Q: A tyrosine near the target's C-terminus marks one end of the site. The target is a DUF3396 domain-containing protein from Acinetobacter: MYFKTEEEYKFWAEQQEQGAIGGGLFAKGGPEDYVGAIPAIRAVLYFKEGFSDDMREAIAQCFDDYQTYAKDHLTWLWQDEPPKGERENIAYSDAKPIRESLKNYSPMKAFYFLYISGKEKFATGAWEFAVGGVSKWRCEMGIYQSCLTFSMPIEWVEENTKIFIELFIKFANRLKAKHGYAGYA

The starting minibinder is: MSEKERKFKLADKMVEEVAKHLNEEQRKELYEGAEEAKKKNAIGNILEWEYDDDDDDVKIKPGKGKKLKN

This is the structural model for those sequences.
């Protein structure tokens, strides 16, 4: 989905900058409501193992570093197929540390965590951290790769370019990322 | 300053920060890729990362038209 007019683009970009909308709208509003022009710098890192204790600790360390800059902006956590008794949607202030949540996923179970910065639980915002880990069996088959994604507002990256690049390189090194990219979302 | 100029200005800053981690050959490739992106007015991916399991070394390369999907 894309914007048909400059005014439409500016309106949705302002809403996203203020955290009023985000990726969650696609679950409710469908593809036709997608805000395609997201004013954020995004990094995507593909890595092999999502199941090992060492890699899950690496993931937690990446989120720890990201949270240093994002914690006052994050609002909601989305957990795909959460284990026993846990909710799929959790206010960020009530969420357990990702390190603890990962302990509830066996190596045979894939996981996906999405942290967003919108006001409502379906509004993504420009601060986003997402990580999906493939199960051990799928990784051994060579068919699937695990993925970590993080983003910051463009204006923030303009003022903190060194930090963004250092995180990108640091995360890629920790994950032994096979492929990755960074740029405008 | 136009929105396009602003976007390429940030891209240049990101390239300069990455260049600090690269050797001479890698920097040359990075800068050439950045200039090609400007010529084609292509702003999407600014940096690409590749890692060789056997070297245990990190290599950052310019985008080459091969962009990781999503």
């Amino acid at each position: 989905m894309y914007f048909k007019t400059e005014e439409e683009y500016k309106f949705w970009a302002e809403q996203q900058e203020q955290g009023a909308i985000g990726g969650g709208l696609f679950a409710k509003g469908g593809p036709e409501d997608y805000v395609g022009a997201i004013p954020a710098i995004r990094a995507v890192l593909y890595f092999k193992e999502g199941f090992s204790d060492d890699m899950r600790e690496a993931i937690a360390q990446c989120f720890d570093d990201y949270q240093t800059y994002a914690k006052d902006h994050l609002t909601w956590l989305w957990q795909d197929e959460p284990p026993k008794g846990e909710r799929e949607n959790i206010a960020y202030s009530d969420a357990k540390p990702i390190r603890e949540s990962l302990k509830n996923y066996s190596p045979m179970k894939a996981f996906y965590f999405l942290y967003i910065s919108g006001k409502e639980k379906f509004a993504t915002g420009a601060w986003e951290f997402a990580v999906g880990g493939v199960s051990k069996w799928r990784c051994e088959m060579g068919i699937y790769q695990s993925c970590l994604t993080f983003s910051m507002p463009i204006e923030w990256v303009e003022e903190n370019t060194k930090i963004f690049i250092e995180l990108f390189i640091k995360f890629a090194n920790r994950l032994k990322a096979k492929h990755g990219y960074a740029g405008y979302a | 300053m136009s929105e396009k100029e602003r976007k390429f200005k940030l891209a240049d800053k990101m390239v300069e920060e990455v260049a600090k981690h690269l050797n001479e050959e890698q920097r040359k490739e990075l800068y050439e890729g950045a200039e090609e992106a400007k010529k084609k007015n292509a702003i999407g991916n600014i940096l690409e990362w590749e890692y060789d399991d056997d070297d245990d070394d990190v290599k950052i390369k310019p985008g080459k038209g091969k962009k990781l999907k999503n």

How do they meet?

A: The binder's first helix lies against target I41 and T161 to I169, while a binder strand pairs with the target strand leading to that tyrosine, Y184. Numbers above 70 always belong to the target. All structures and binding effects here are computed, not measured.

Q: Could I46R+L47R boost the binder's affinity?

A: No, predicted binding falls sharply. Both strand residues make backbone hydrogen bonds with A182, and I46 touches G183 and Y184. The variant has no reliable pose. Long, charged arginines may disrupt strand pairing, but neither is tested alone.

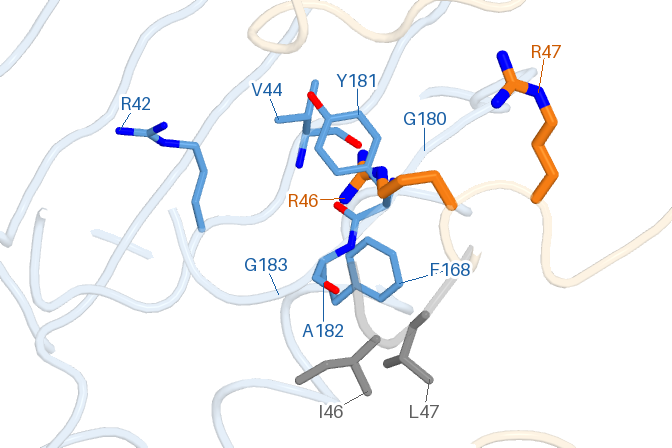
I46R+L47R overlaid on the earlier pose near target Y181 and A182, with old side chains gray, new ones orange and target residues blue. In every panel, a dashed line is a polar contact in that particular model; a bond that most other predictions lack is treated as absent in the text.

Q: Any binding benefit from K13A+I60F+L68A?

A: No predicted benefit or harm. A13 gives up the lysine's hydrogen bond to E158, while F60 adds F168 to its I169 contact. These may offset each other, or both matter little. Position 68 has no lasting contact.

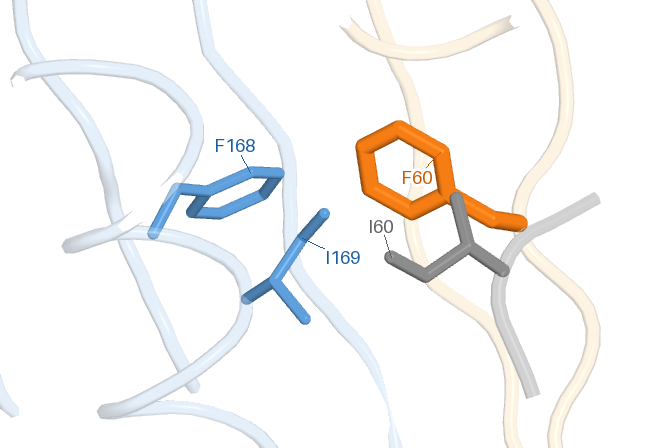
I60F beside target F168 and I169.

Q: L10F+D53E: good idea or bad idea for binding?

A: Bad idea, as modelled binding drops. E53 keeps the salt bridge to K178. F10 retains contacts with target I41, V157 and E158 and reaches Y184, but binder K7 loses its hydrogen bond to Y184 and binder M14 leaves target I41. The ring may crowd its neighbors.

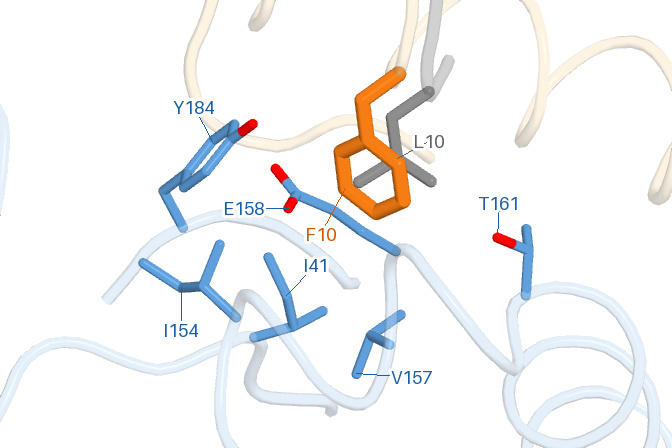
L10F among target I41, V157, E158 and Y184.

Q: Could I60T+K66R strengthen binding?

A: No, predicted binding stays level. The smaller, polar T60 loses I169, suggesting that contact is dispensable here. Neither residue at 66 holds the target.

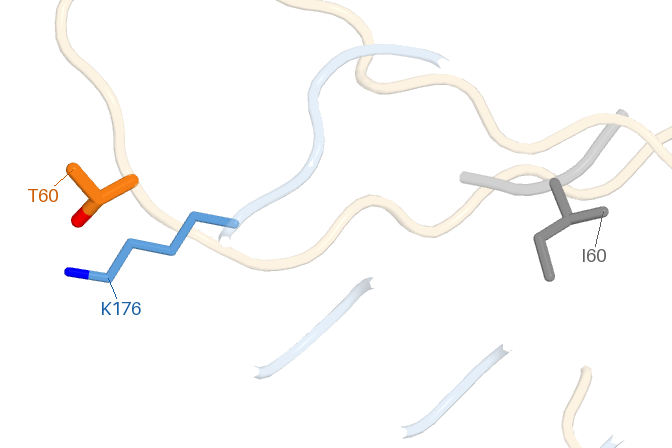
I60T near target K176, with the old binder overlaid on the new pose.

Q: Any benefit from I46V+W49V?

A: No gain or loss is predicted. Both valines keep their backbone bonds to A182 and G180. V46 loses Y184, and V49 covers less than tryptophan but still touches F168 and A172. New contacts from binder Y51 and D57 to N173 may compensate.

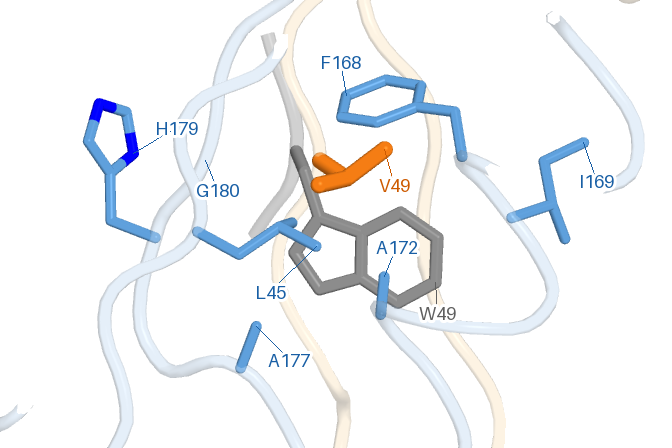
W49V beside target F168, A172 and G180.

Q: Is L10F+L68I a good idea or a bad one?

A: Bad, with predicted affinity falling. Position 68 stays off the target, while F10 again reaches Y184 and the same K7 and M14 contacts vanish. That repetition points to phenylalanine being too bulky here.

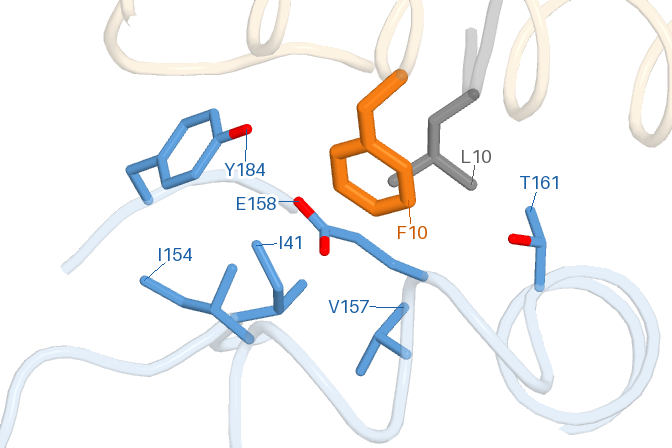
L10F near target I41, V157 and Y184.

Q: Could K7Q+L47S+Y51P raise affinity?

A: No, predicted binding is far weaker, and no dependable pose emerges. The original residues hydrogen-bond to Y184, A182 and K178, respectively. Proline lacks a backbone NH and serine favors strands less than leucine, so pairing may suffer, though the cause is unresolved.

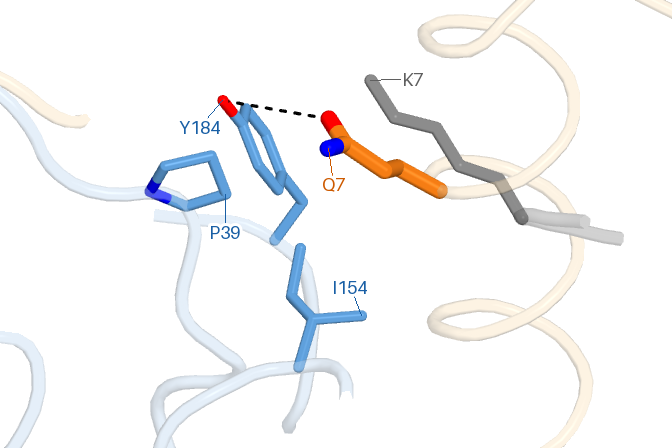
K7Q near target I154 and Y184.

Q: Does K66L+L68E bring any benefit?

A: No benefit and no harm are expected. Neither tail position engages the target consistently before or after, which probably explains the tolerance. The starting design remains the reference.

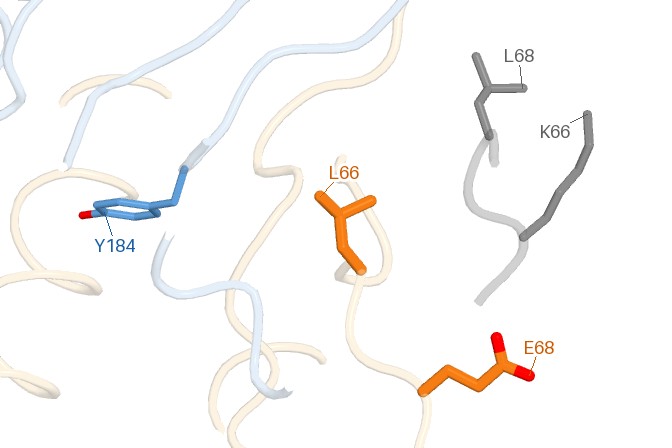
K66L+L68E and target Y184, with the old binder overlaid on the new pose.

Q: V18A+H21F: good or bad for binding?

A: Good, as predicted affinity rises, making this the reference. A18 only grazes I165, which valine rested against, and F21 takes over histidine's contact with I169. A nonpolar ring plausibly suits that isoleucine better, and alanine favors helices, but their contributions are not separated.

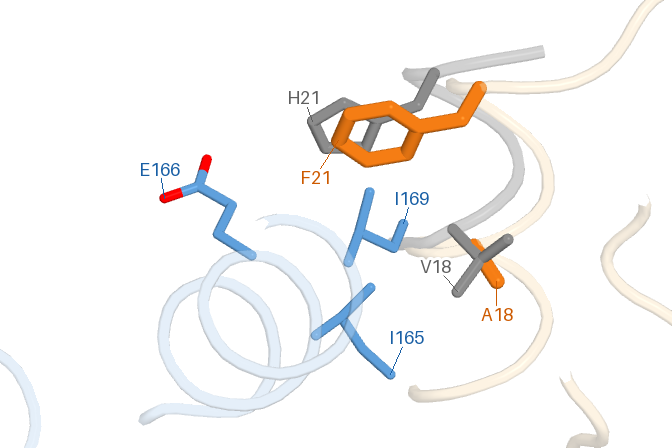
V18A+H21F beside target I165, E166 and I169.

Q: Could F21Y+G44P+L47S tighten binding?

A: No, modelled binding weakens. Y21 adds contact with I165 and a hydrogen bond to E166, but P44 and S47 lose their backbone bonds to Y184 and A182, and neighboring strand contacts disappear. Lost pairing probably outweighs the helix's gains.

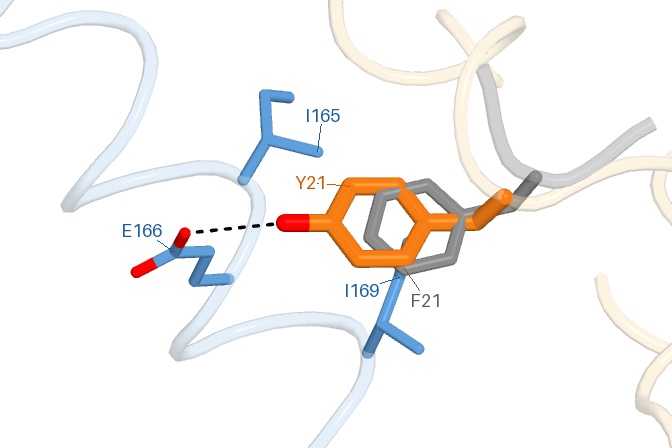
F21Y beside target I165, E166 and I169.

Q: Any benefit from E32K+E48V+P62F?

A: Yes, a predicted benefit, and this becomes the reference. Positions 32 and 62 stay clear of the target, and V48, like the glutamate, only brushes its strand. Binder E50 and K66 gain hydrogen bonds to H179. Replacing glutamate and proline with strand-favoring residues may steady the binder's sheet.

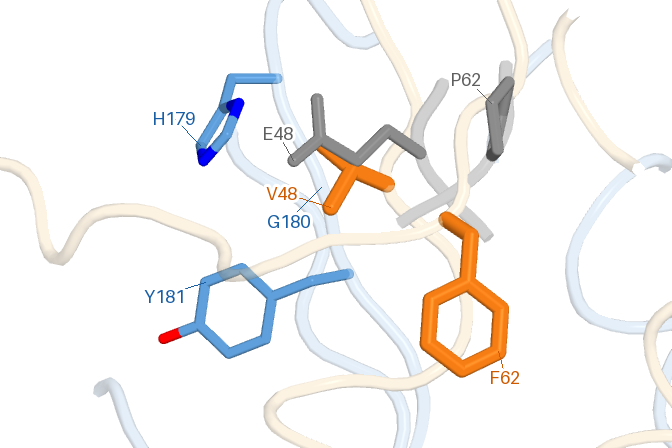
E48V+P62F with target H179, G180 and Y181.

Q: Is I43V+E50D good or bad for binding?

A: Neither, as computed binding holds steady. V43 still touches Y184. The shorter D50 has less contact with H179 but keeps its hydrogen bond, and binder W49 gains a backbone bond there.

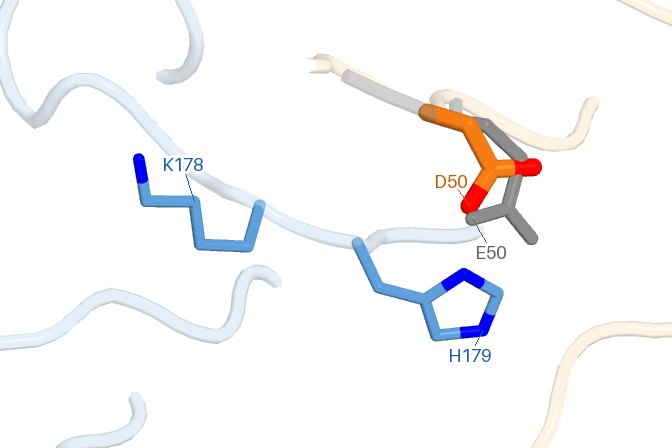
E50D beside target K178 and H179.

Q: Could Y51D+D57K boost affinity?

A: Yes, binding is predicted to improve, so both edits join the reference. D51 gives up tyrosine's contacts with K178, and K57 just grazes N173. Elsewhere in the binder, F21 gains E166, N45 gains A182 and I46 gains F168, while K7 and I43 lose interactions with Y184. The benefit may come from the strand settling differently.

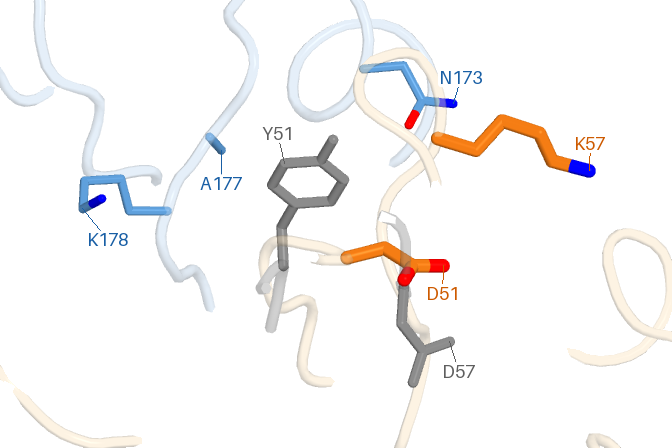
Y51D+D57K near target N173, A177 and K178.

Q: Any binding benefit from E17R+D56L+K57R?

A: None, and the predicted loss is large. R17 touches T161, K162 and I165 as glutamate did, but puts positive charge beside K162, making repulsion a plausible cause. L56 makes only glancing contact and R57 nothing steady. The pose shifts, and binder V48 loses its backbone bond to H179.

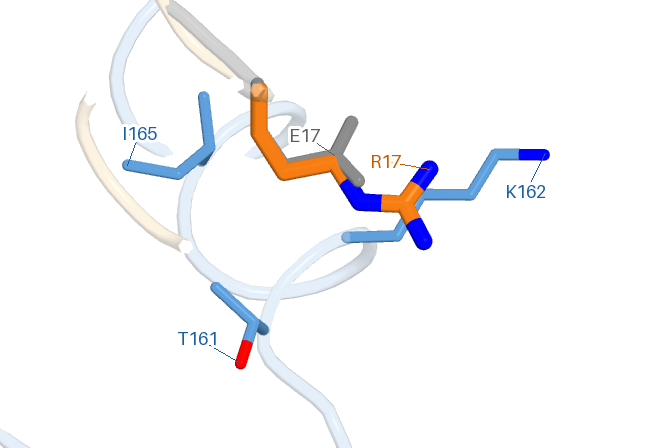
E17R beside target T161, K162 and I165, with the old binder overlaid on the new pose.

Q: K13L+N45V+D56T: good idea or bad idea?

A: Bad idea, with modelled binding down. L13 keeps T161 but cannot hydrogen-bond to E158, V45 adds Y181, and T56 still skims N173. Binder V48 loses A172 and its H179 bond. Since K13A was tolerated earlier, the disturbed strand may matter more.

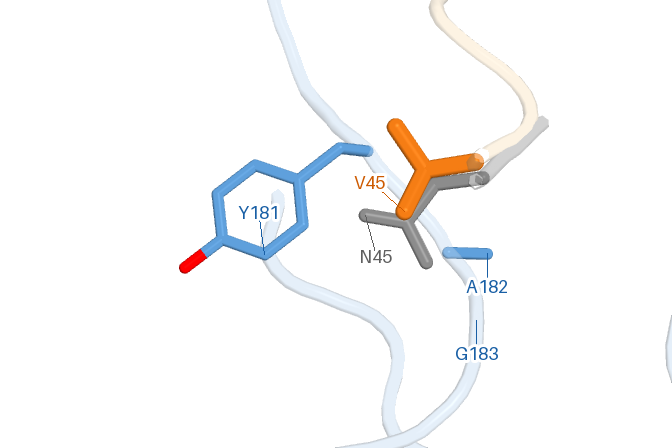
N45V beside target Y181 and A182, with the old binder overlaid on the new pose.

Q: Could R6Y+E50R improve binding?

A: No, predicted binding stays level. The salt bridges to E158 and K178 disappear, though R50 keeps its backbone bond to K178 and touches K176. V48 again loses A172 and H179, but the pose shifts and binder N41 and I43 reach target F11, W12 and Q15, perhaps compensating.

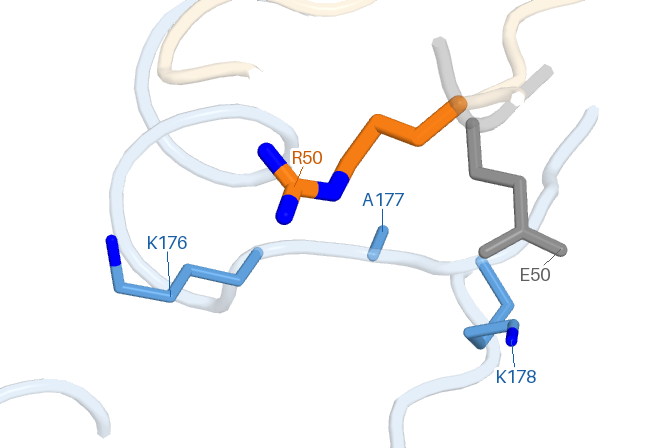
E50R near target K176 and K178, with the old binder overlaid on the new pose.

Q: Which design is best overall?

A: The one carrying V18A+H21F+E32K+E48V+Y51D+D57K+P62F, predicted to bind far better than the start: MSEKERKFKLADKMVEEAAKFLNEEQRKELYKGAEEAKKKNAIGNILVWEDDDDDDKVKIKFGKGKKLKN

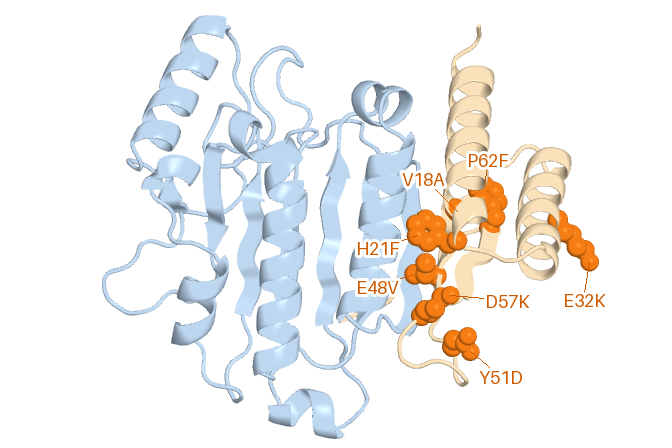
The final complex, with the target pale blue, the binder pale orange and changed side chains as orange spheres.

Q: What does this target want from a binder?

A: The predictions favor a nonpolar helix face beside a well-paired strand. On the helix, that means leucine at 10 and methionine at 14 against target I41, phenylalanine at 21 against I169, alongside alanine at 18, and glutamate at 17 near K162.

On the strand, binder I46, V48 and E50 make backbone bonds to A182, G180 and K178. They also offer I46 and V48 as nonpolar partners for F168, with V48 filling the spot by A172 that W49 first held. The salt bridges from binder positions 6 and 50 appear negotiable, and the tail accepts varied side chains.

The predictions argue against a bulky ring at 10, positive charge at 17, and arginine, serine or proline in and beside the pairing strand at 44 to 47, though each was tried only alongside other edits.